# Nanobody design against a PqqD family protein

The target is a PqqD family protein from Bacillota, and the sequence used may be one domain of it. The binding site spans several strands, nearby loops and a helical surface. The binder is a 122-residue nanobody (VHH).

Target sequence: MKKMEKSIKIVRQDNGAVVFDKSTGIYFQTNDVGVYILECLSKDIDIKSIIEKIVSEFGINIKQAESDVKEFIKSLREVGLY

Starting nanobody: EVQLQASGGGFVQPGGSLRLSCAASGSTISTYNVGWFRQAPGKEREFVSAIRSGSGGSSYYADSVKGRFTISRDNSKNTVYLQMNSLRAEDTATYYCAPFRRVGTIWLVDYWGQGTQVTVSS

Numbering runs sequentially along each chain and follows no antibody scheme. The target's strands contribute Val11, Val18, Phe20 and Ile26 through Thr30, and its loops supply Gln13, Asp14, Asn15 and Lys22. The helical part comprises Glu71, Phe72, Lys74, Ser75, Glu78 and Val79.

All structures and changes in binding described here are computed, and none has been checked by experiment. Each step makes one nanobody mutation in the best design so far.

## 1. Leucine 108 to asparagine

Following the mutation of leucine 108 to asparagine, the nanobody is predicted to bind far more weakly than the starting design. This CDR3 leucine rests against the target's Ile26 and Val79, while the variant cannot be placed reliably. A polar amide is probably a poor partner for these hydrophobic residues. The starting design is kept.

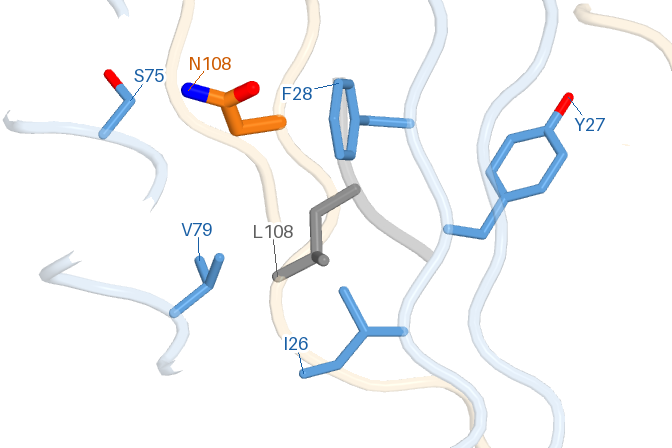
Leucine 108 (gray) to asparagine (orange), with target residues including Ile26 and Val79 in blue. Throughout, dashed lines are the polar contacts of just the one model drawn; the discussion ignores those that don't recur across predictions.

## 2. Phenylalanine 100 to valine

The prediction for phenylalanine 100 to valine is a large loss of binding. The original ring, in CDR3, lies against the target's Phe28 and Gln29, and no dependable complex emerges with valine. The short, branched side chain presumably cannot cover the same surface, and Phe100 stays.

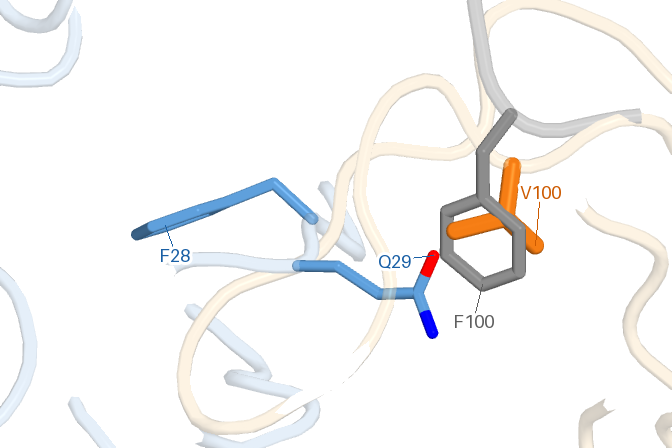
Phenylalanine 100 to valine, overlaid on the earlier design's pose beside target Phe28 and Gln29.

## 3. Leucine 108 to phenylalanine

For the leucine 108 to phenylalanine variant, computed binding is far weaker than that of the best design so far. Its placement is too uncertain to show what replaces leucine's contacts with the target's Ile26 and Val79. Both side chains are hydrophobic, so the difficulty may be the ring's size or shape.

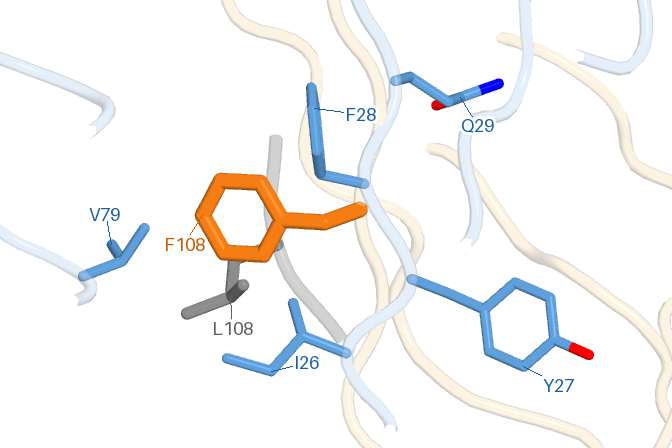
Leucine 108 to phenylalanine, superimposed on the earlier pose near target Ile26, Phe28 and Val79.

## 4. Leucine 108 to lysine

According to the prediction, the leucine 108 to lysine variant binds much worse than the best design so far. No reliable binding arrangement is found. Lysine would bring a charge toward the target's Ile26 and Val79, neither of which can compensate for it. The starting design remains in place.

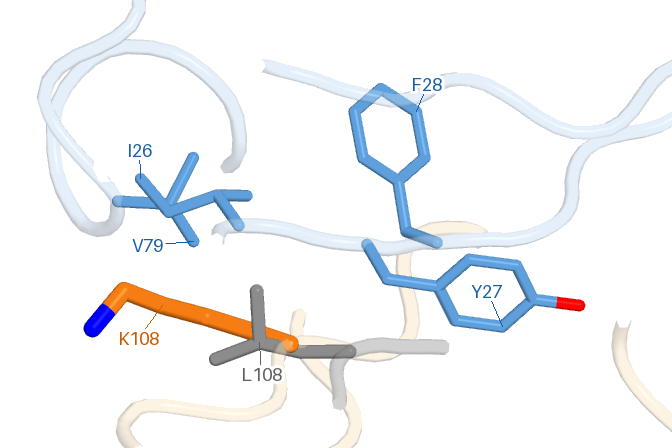
Leucine 108 to lysine, with target Ile26, Tyr27, Phe28 and Val79.

## 5. Aspartate 110 to glutamate

With aspartate 110 to glutamate, predicted affinity rises. The mutation keeps the negative charge and lengthens this CDR3 side chain by one carbon. Neither residue touches the target consistently, so the contacts do not explain the gain. Glu110 is carried forward in the new best design so far.

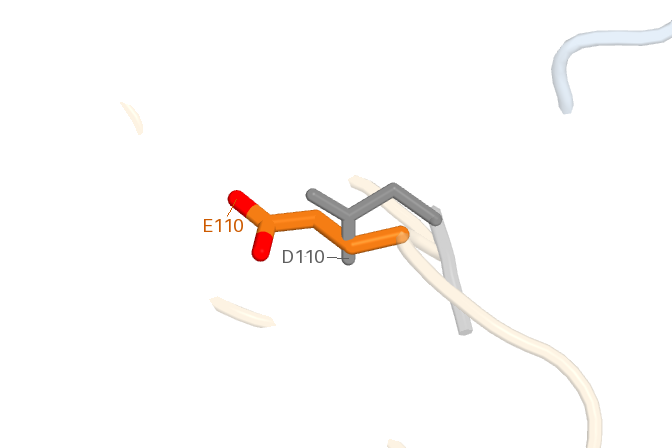
Aspartate 110 to glutamate, with no target residue near enough to be drawn.

## 6. Phenylalanine 100 to leucine

After phenylalanine 100 to leucine, the nanobody is expected to bind far more weakly. In the Glu110 design, the ring contacts the target's Val18 as well as Phe28 and Gln29. The leucine variant has no trustworthy placement, which suggests that hydrophobicity alone is not enough here. Phe100 is retained.

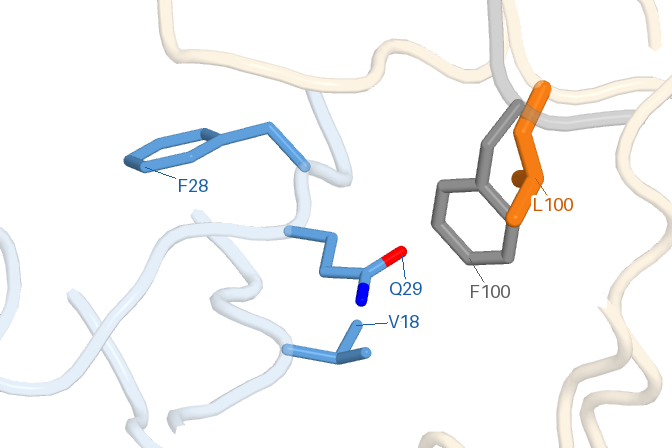
Phenylalanine 100 to leucine, beside target Val18, Phe28 and Gln29.

## 7. Tryptophan 107 to phenylalanine

Tryptophan 107 to phenylalanine gives a large predicted loss. The CDR3 tryptophan lies against the target's Gln29 and Thr30, and its backbone hydrogen-bonds to the backbone of Gln29. With phenylalanine, the complex is not modelled convincingly. The broader indole may be needed to support that backbone pairing, and it is kept.

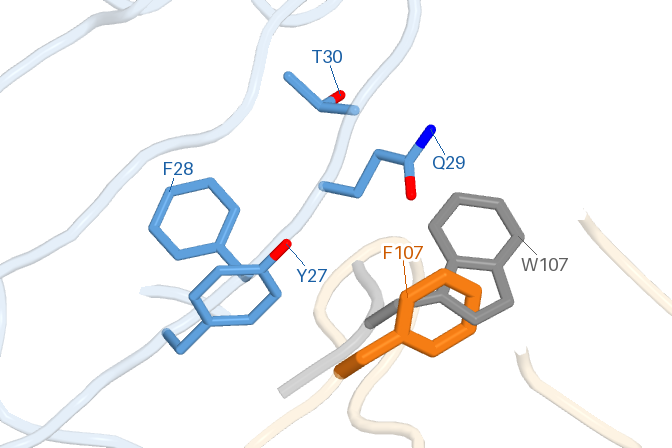
Tryptophan 107 to phenylalanine, along target residues Tyr27 to Thr30.

## 8. Phenylalanine 100 to proline

The phenylalanine 100 to proline variant has far weaker computed binding than the best design so far, and its position on the target is unresolved. Proline removes the aromatic ring that meets the target's Val18, Phe28 and Gln29. It also restricts the backbone, which could disturb CDR3.

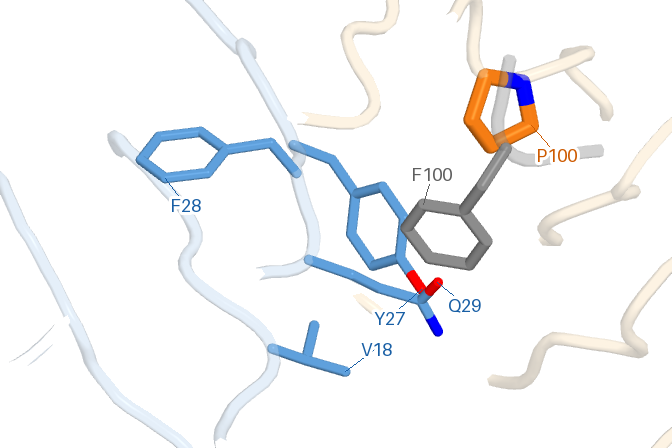
Phenylalanine 100 to proline, near target Val18, Tyr27, Phe28 and Gln29.

## 9. Phenylalanine 100 to serine

The phenylalanine 100 to serine variant is predicted to bind much worse than the best design so far. Again, no credible complex results. Small, polar serine probably leaves the target's Val18, Phe28 and Gln29 without the cover that the ring provides. The Glu110 design stands.

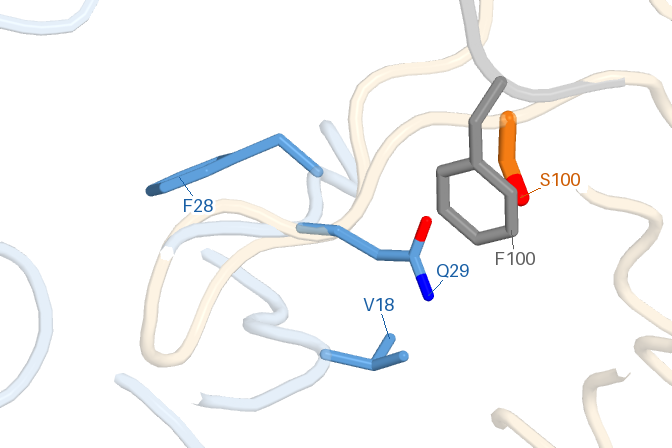
Phenylalanine 100 to serine, laid onto the earlier pose with target Val18, Phe28 and Gln29.

## 10. Phenylalanine 100 to tryptophan

With phenylalanine 100 to tryptophan, predicted affinity falls sharply. Tryptophan keeps the contacts with the target's Val18, Phe28 and Gln29 and also reaches Tyr27, so lost contacts cannot account for the result. Together with the smaller replacements, it suggests a space closely fitted to phenylalanine, which stays.

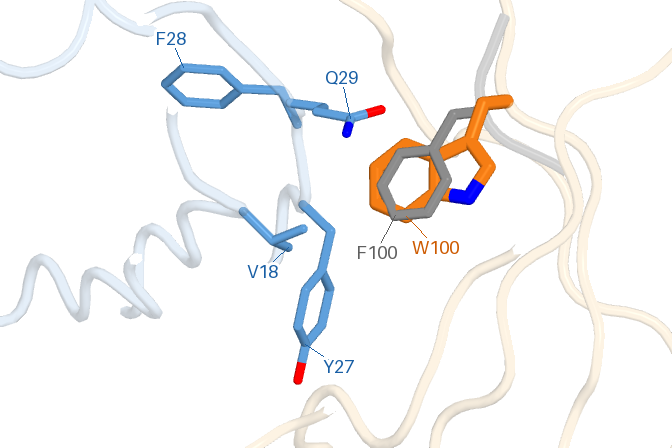
Phenylalanine 100 to tryptophan, among target Val18, Tyr27, Phe28 and Gln29.

## 11. Glycine 104 to arginine

Following glycine 104 to arginine, the nanobody is predicted to bind more strongly. The CDR3 glycine only grazes the target's Ser75. Arginine lies along Lys74 and Ser75 on the target's helix and forms salt bridges with Glu71 and Glu78. Pairing with these acids apparently outweighs the nearby positive charge of Lys74. The best design so far now carries Arg104 and Glu110.

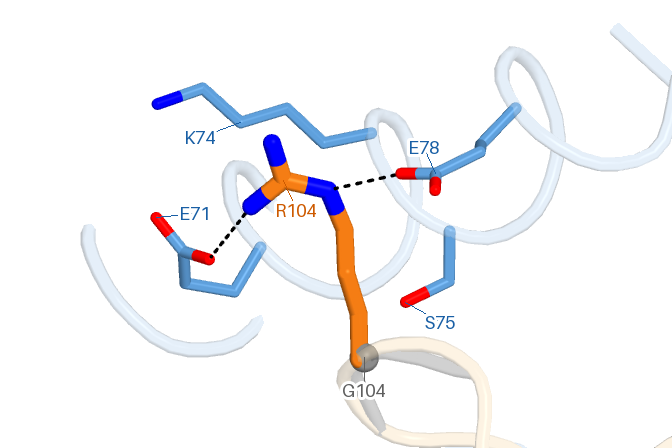
Glycine 104 to arginine, with target Glu71, Lys74, Ser75 and Glu78.

## 12. Asparagine 33 to histidine

The computed result for asparagine 33 to histidine is a large loss of binding. The CDR1 asparagine hydrogen-bonds to the target's Gln29, which histidine hardly touches. The nanobody's Leu108 gains contact with target Ile26, while its Phe100 loses target Val18. The bulkier ring probably cannot reproduce the amide's bonding geometry, and Asn33 is kept.

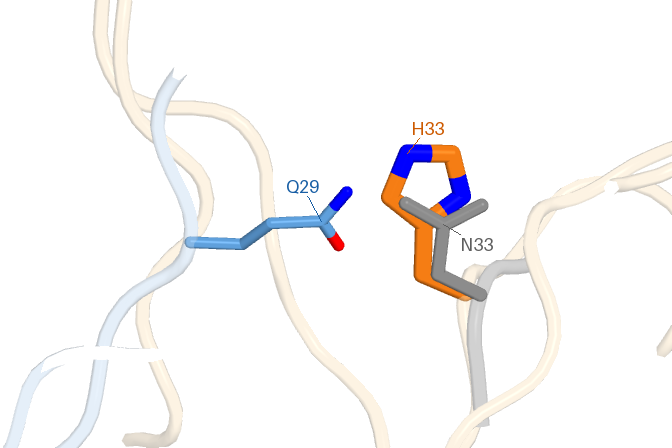
Asparagine 33 to histidine, next to target Gln29.

## 13. Leucine 108 to phenylalanine

In the design carrying Arg104 and Glu110, leucine 108 to phenylalanine gives weaker predicted binding than the best design so far. Here leucine touches only the target's Val79, whereas the ring also reaches Ile26 and Phe28. The nanobody's Val103 gains a backbone hydrogen bond to target Ser75, but its Phe100 loses target Val18. The extra bulk may unsettle neighboring packing, so Leu108 stays.

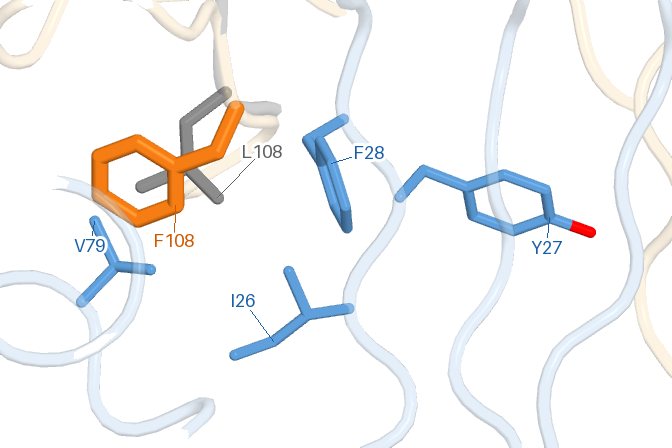
Leucine 108 to phenylalanine, with target Ile26, Tyr27, Phe28 and Val79.

## 14. Valine 109 to tryptophan

The valine 109 to tryptophan variant is expected to bind far worse than the best design so far. Both residues lie against the target's Tyr27 and pair with its backbone, and tryptophan adds contact with target Phe28.

Elsewhere, the nanobody's Asn33 loses its bond to target Gln29, its Phe47 loses target Val11 and Val18, and its Asp63 approaches the like-charged target Asp14. New links from nanobody Glu44 to target Lys9 and from nanobody Val103 to target Ser75 apparently do not compensate. The indole may push the surfaces out of alignment, and Val109 is retained.

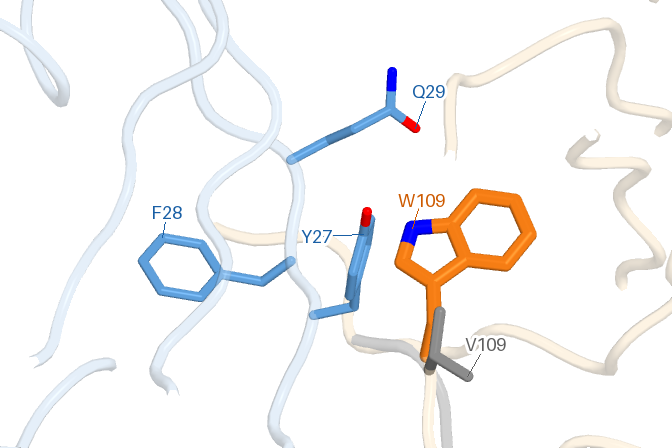
Valine 109 to tryptophan, beside target Tyr27, Phe28 and Gln29.

## 15. Serine 58 to lysine

With serine 58 to lysine, computed affinity falls. This CDR2 serine has no lasting contact with the target, and lysine only brushes the target's Asn15, forming no salt bridge. The nanobody's Leu108 also gains contact with target Ile26. These changes offer no clear reason for the loss, and Ser58 stays.

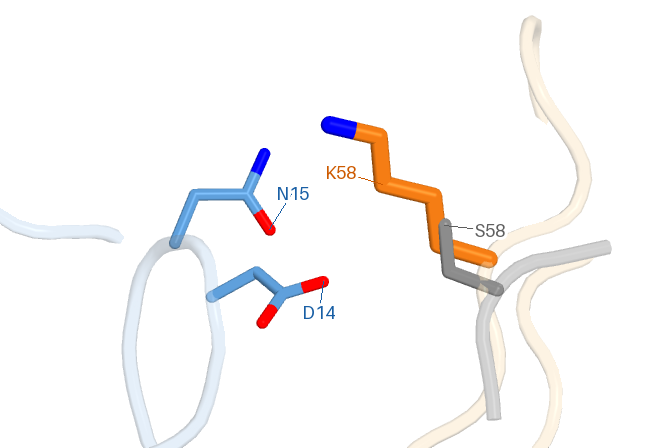
Serine 58 to lysine, near target Asp14 and Asn15.

## 16. Valine 103 to serine

After valine 103 to serine, the nanobody is predicted to bind far more weakly. The CDR3 valine sits against the target's Glu78 and Val79, whereas serine just skims Glu71 and the nanobody shifts position.

The nanobody's Glu44 and Arg101 form new salt bridges with target Lys9 and Glu78, respectively. However, its Asn33 and Arg45 lose hydrogen bonds to target Gln29 and Tyr27, and its Phe100 loses target Val18. Valine's nonpolar contact probably helps hold the loop in place, and it is kept.

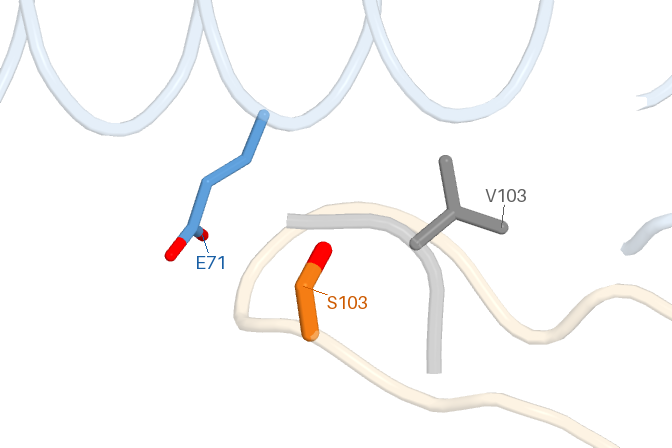
Valine 103 to serine near target Glu71, with the earlier nanobody laid onto the new pose.

## 17. Phenylalanine 100 to tryptophan

With Arg104 now present, the prediction for phenylalanine 100 to tryptophan is a large loss. Both rings touch the target's Val18, Phe28 and Gln29, so the contacts do not reveal the cause. As in step 10, the larger ring may fit the space poorly. Phe100 remains.

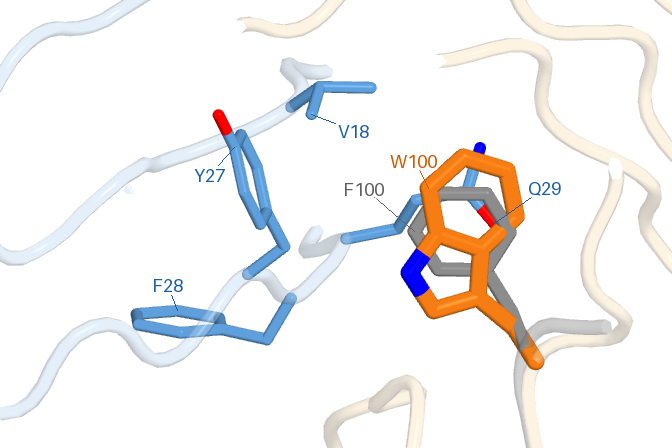
Phenylalanine 100 to tryptophan, shown with target Val18, Tyr27, Phe28 and Gln29.

## 18. Serine 59 to glutamine

For serine 59 to glutamine, modelled binding is weaker than that of the best design so far. The CDR2 serine makes no persistent target contact, and glutamine only grazes the target's Gln13. The contacts leave the loss unexplained, and Ser59 is retained.

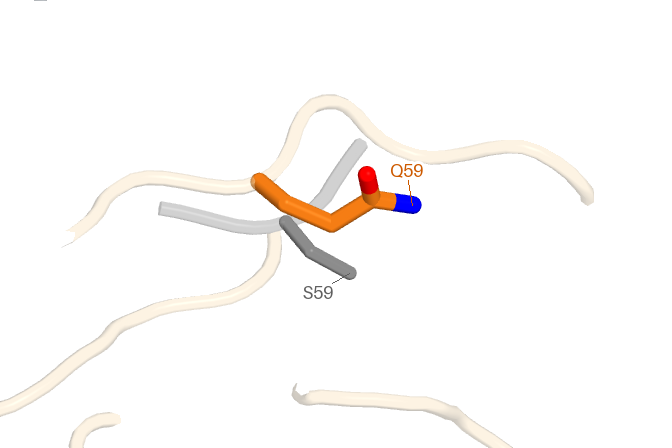
Serine 59 to glutamine, with no target residue within drawing range.

## 19. Alanine 50 to glutamine

According to the prediction, the alanine 50 to glutamine variant binds better than the best design so far. The CDR2 alanine scarcely reaches the target's Gln29, while glutamine hydrogen-bonds to both Gln13 and Gln29. Its amide can donate and accept hydrogen bonds, which probably suits these polar partners. The nanobody's Arg52 also gains a bond to target Gln13, and its Glu44 meets target Phe20. Gln50 is carried forward.

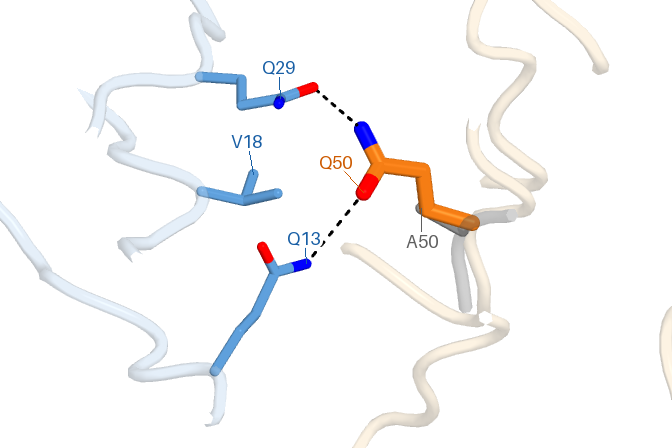
Alanine 50 to glutamine, with target Gln13, Val18 and Gln29.

## The best design

The best design overall combines aspartate 110 to glutamate, glycine 104 to arginine and alanine 50 to glutamine. It is predicted to bind far better than the starting nanobody, and its interface is modelled with confidence.

Final nanobody: EVQLQASGGGFVQPGGSLRLSCAASGSTISTYNVGWFRQAPGKEREFVSQIRSGSGGSSYYADSVKGRFTISRDNSKNTVYLQMNSLRAEDTATYYCAPFRRVRTIWLVEYWGQGTQVTVSS

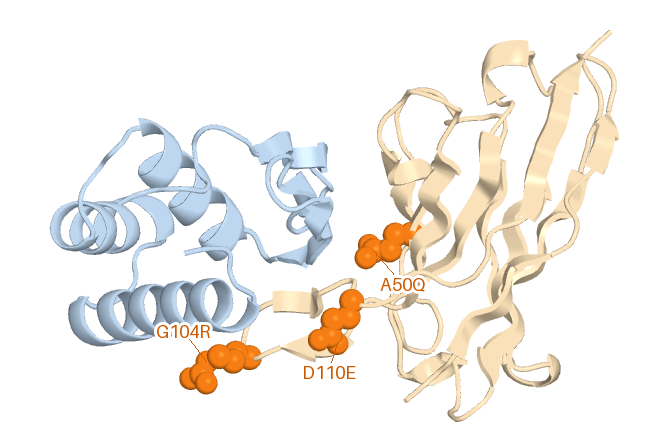
The final complex, with the target in pale blue, the nanobody in pale orange and the mutated side chains as orange spheres.

## What this target wants from a binder

The predictions favor a CDR3 that pairs with the target's Tyr27 to Gln29 strand through the backbones of Trp107 and Val109. Around this pairing they favor closely fitted hydrophobic side chains on the nanobody: phenylalanine at 100, valine at 103 and 109, tryptophan at 107 and leucine at 108. Other nanobody contacts are untested but present in both the starting and final models. Ile106 meets target Phe28, Phe72 and Val79, Thr105 bonds to target Ser75, and framework Phe37, Phe47 and Trp112 surround target Tyr27.

The predicted gains with a clear structural explanation come where a small residue can grow to reach complementary partners. Nanobody position 104 favors arginine facing target Glu71 and Glu78. Position 50 favors glutamine between target Gln13 and Gln29, with Asn33 preserved as another partner for Gln29. Glutamate is preferred to aspartate at 110 for reasons the contacts do not show.

The predictions argue against polar or charged replacements in the hydrophobic core, smaller side chains at 100 or 107, and larger ones at 100, 108 or 109, even when these touch more of the target. Longer side chains that merely graze the target, as tried at 58 and 59, are also disfavored.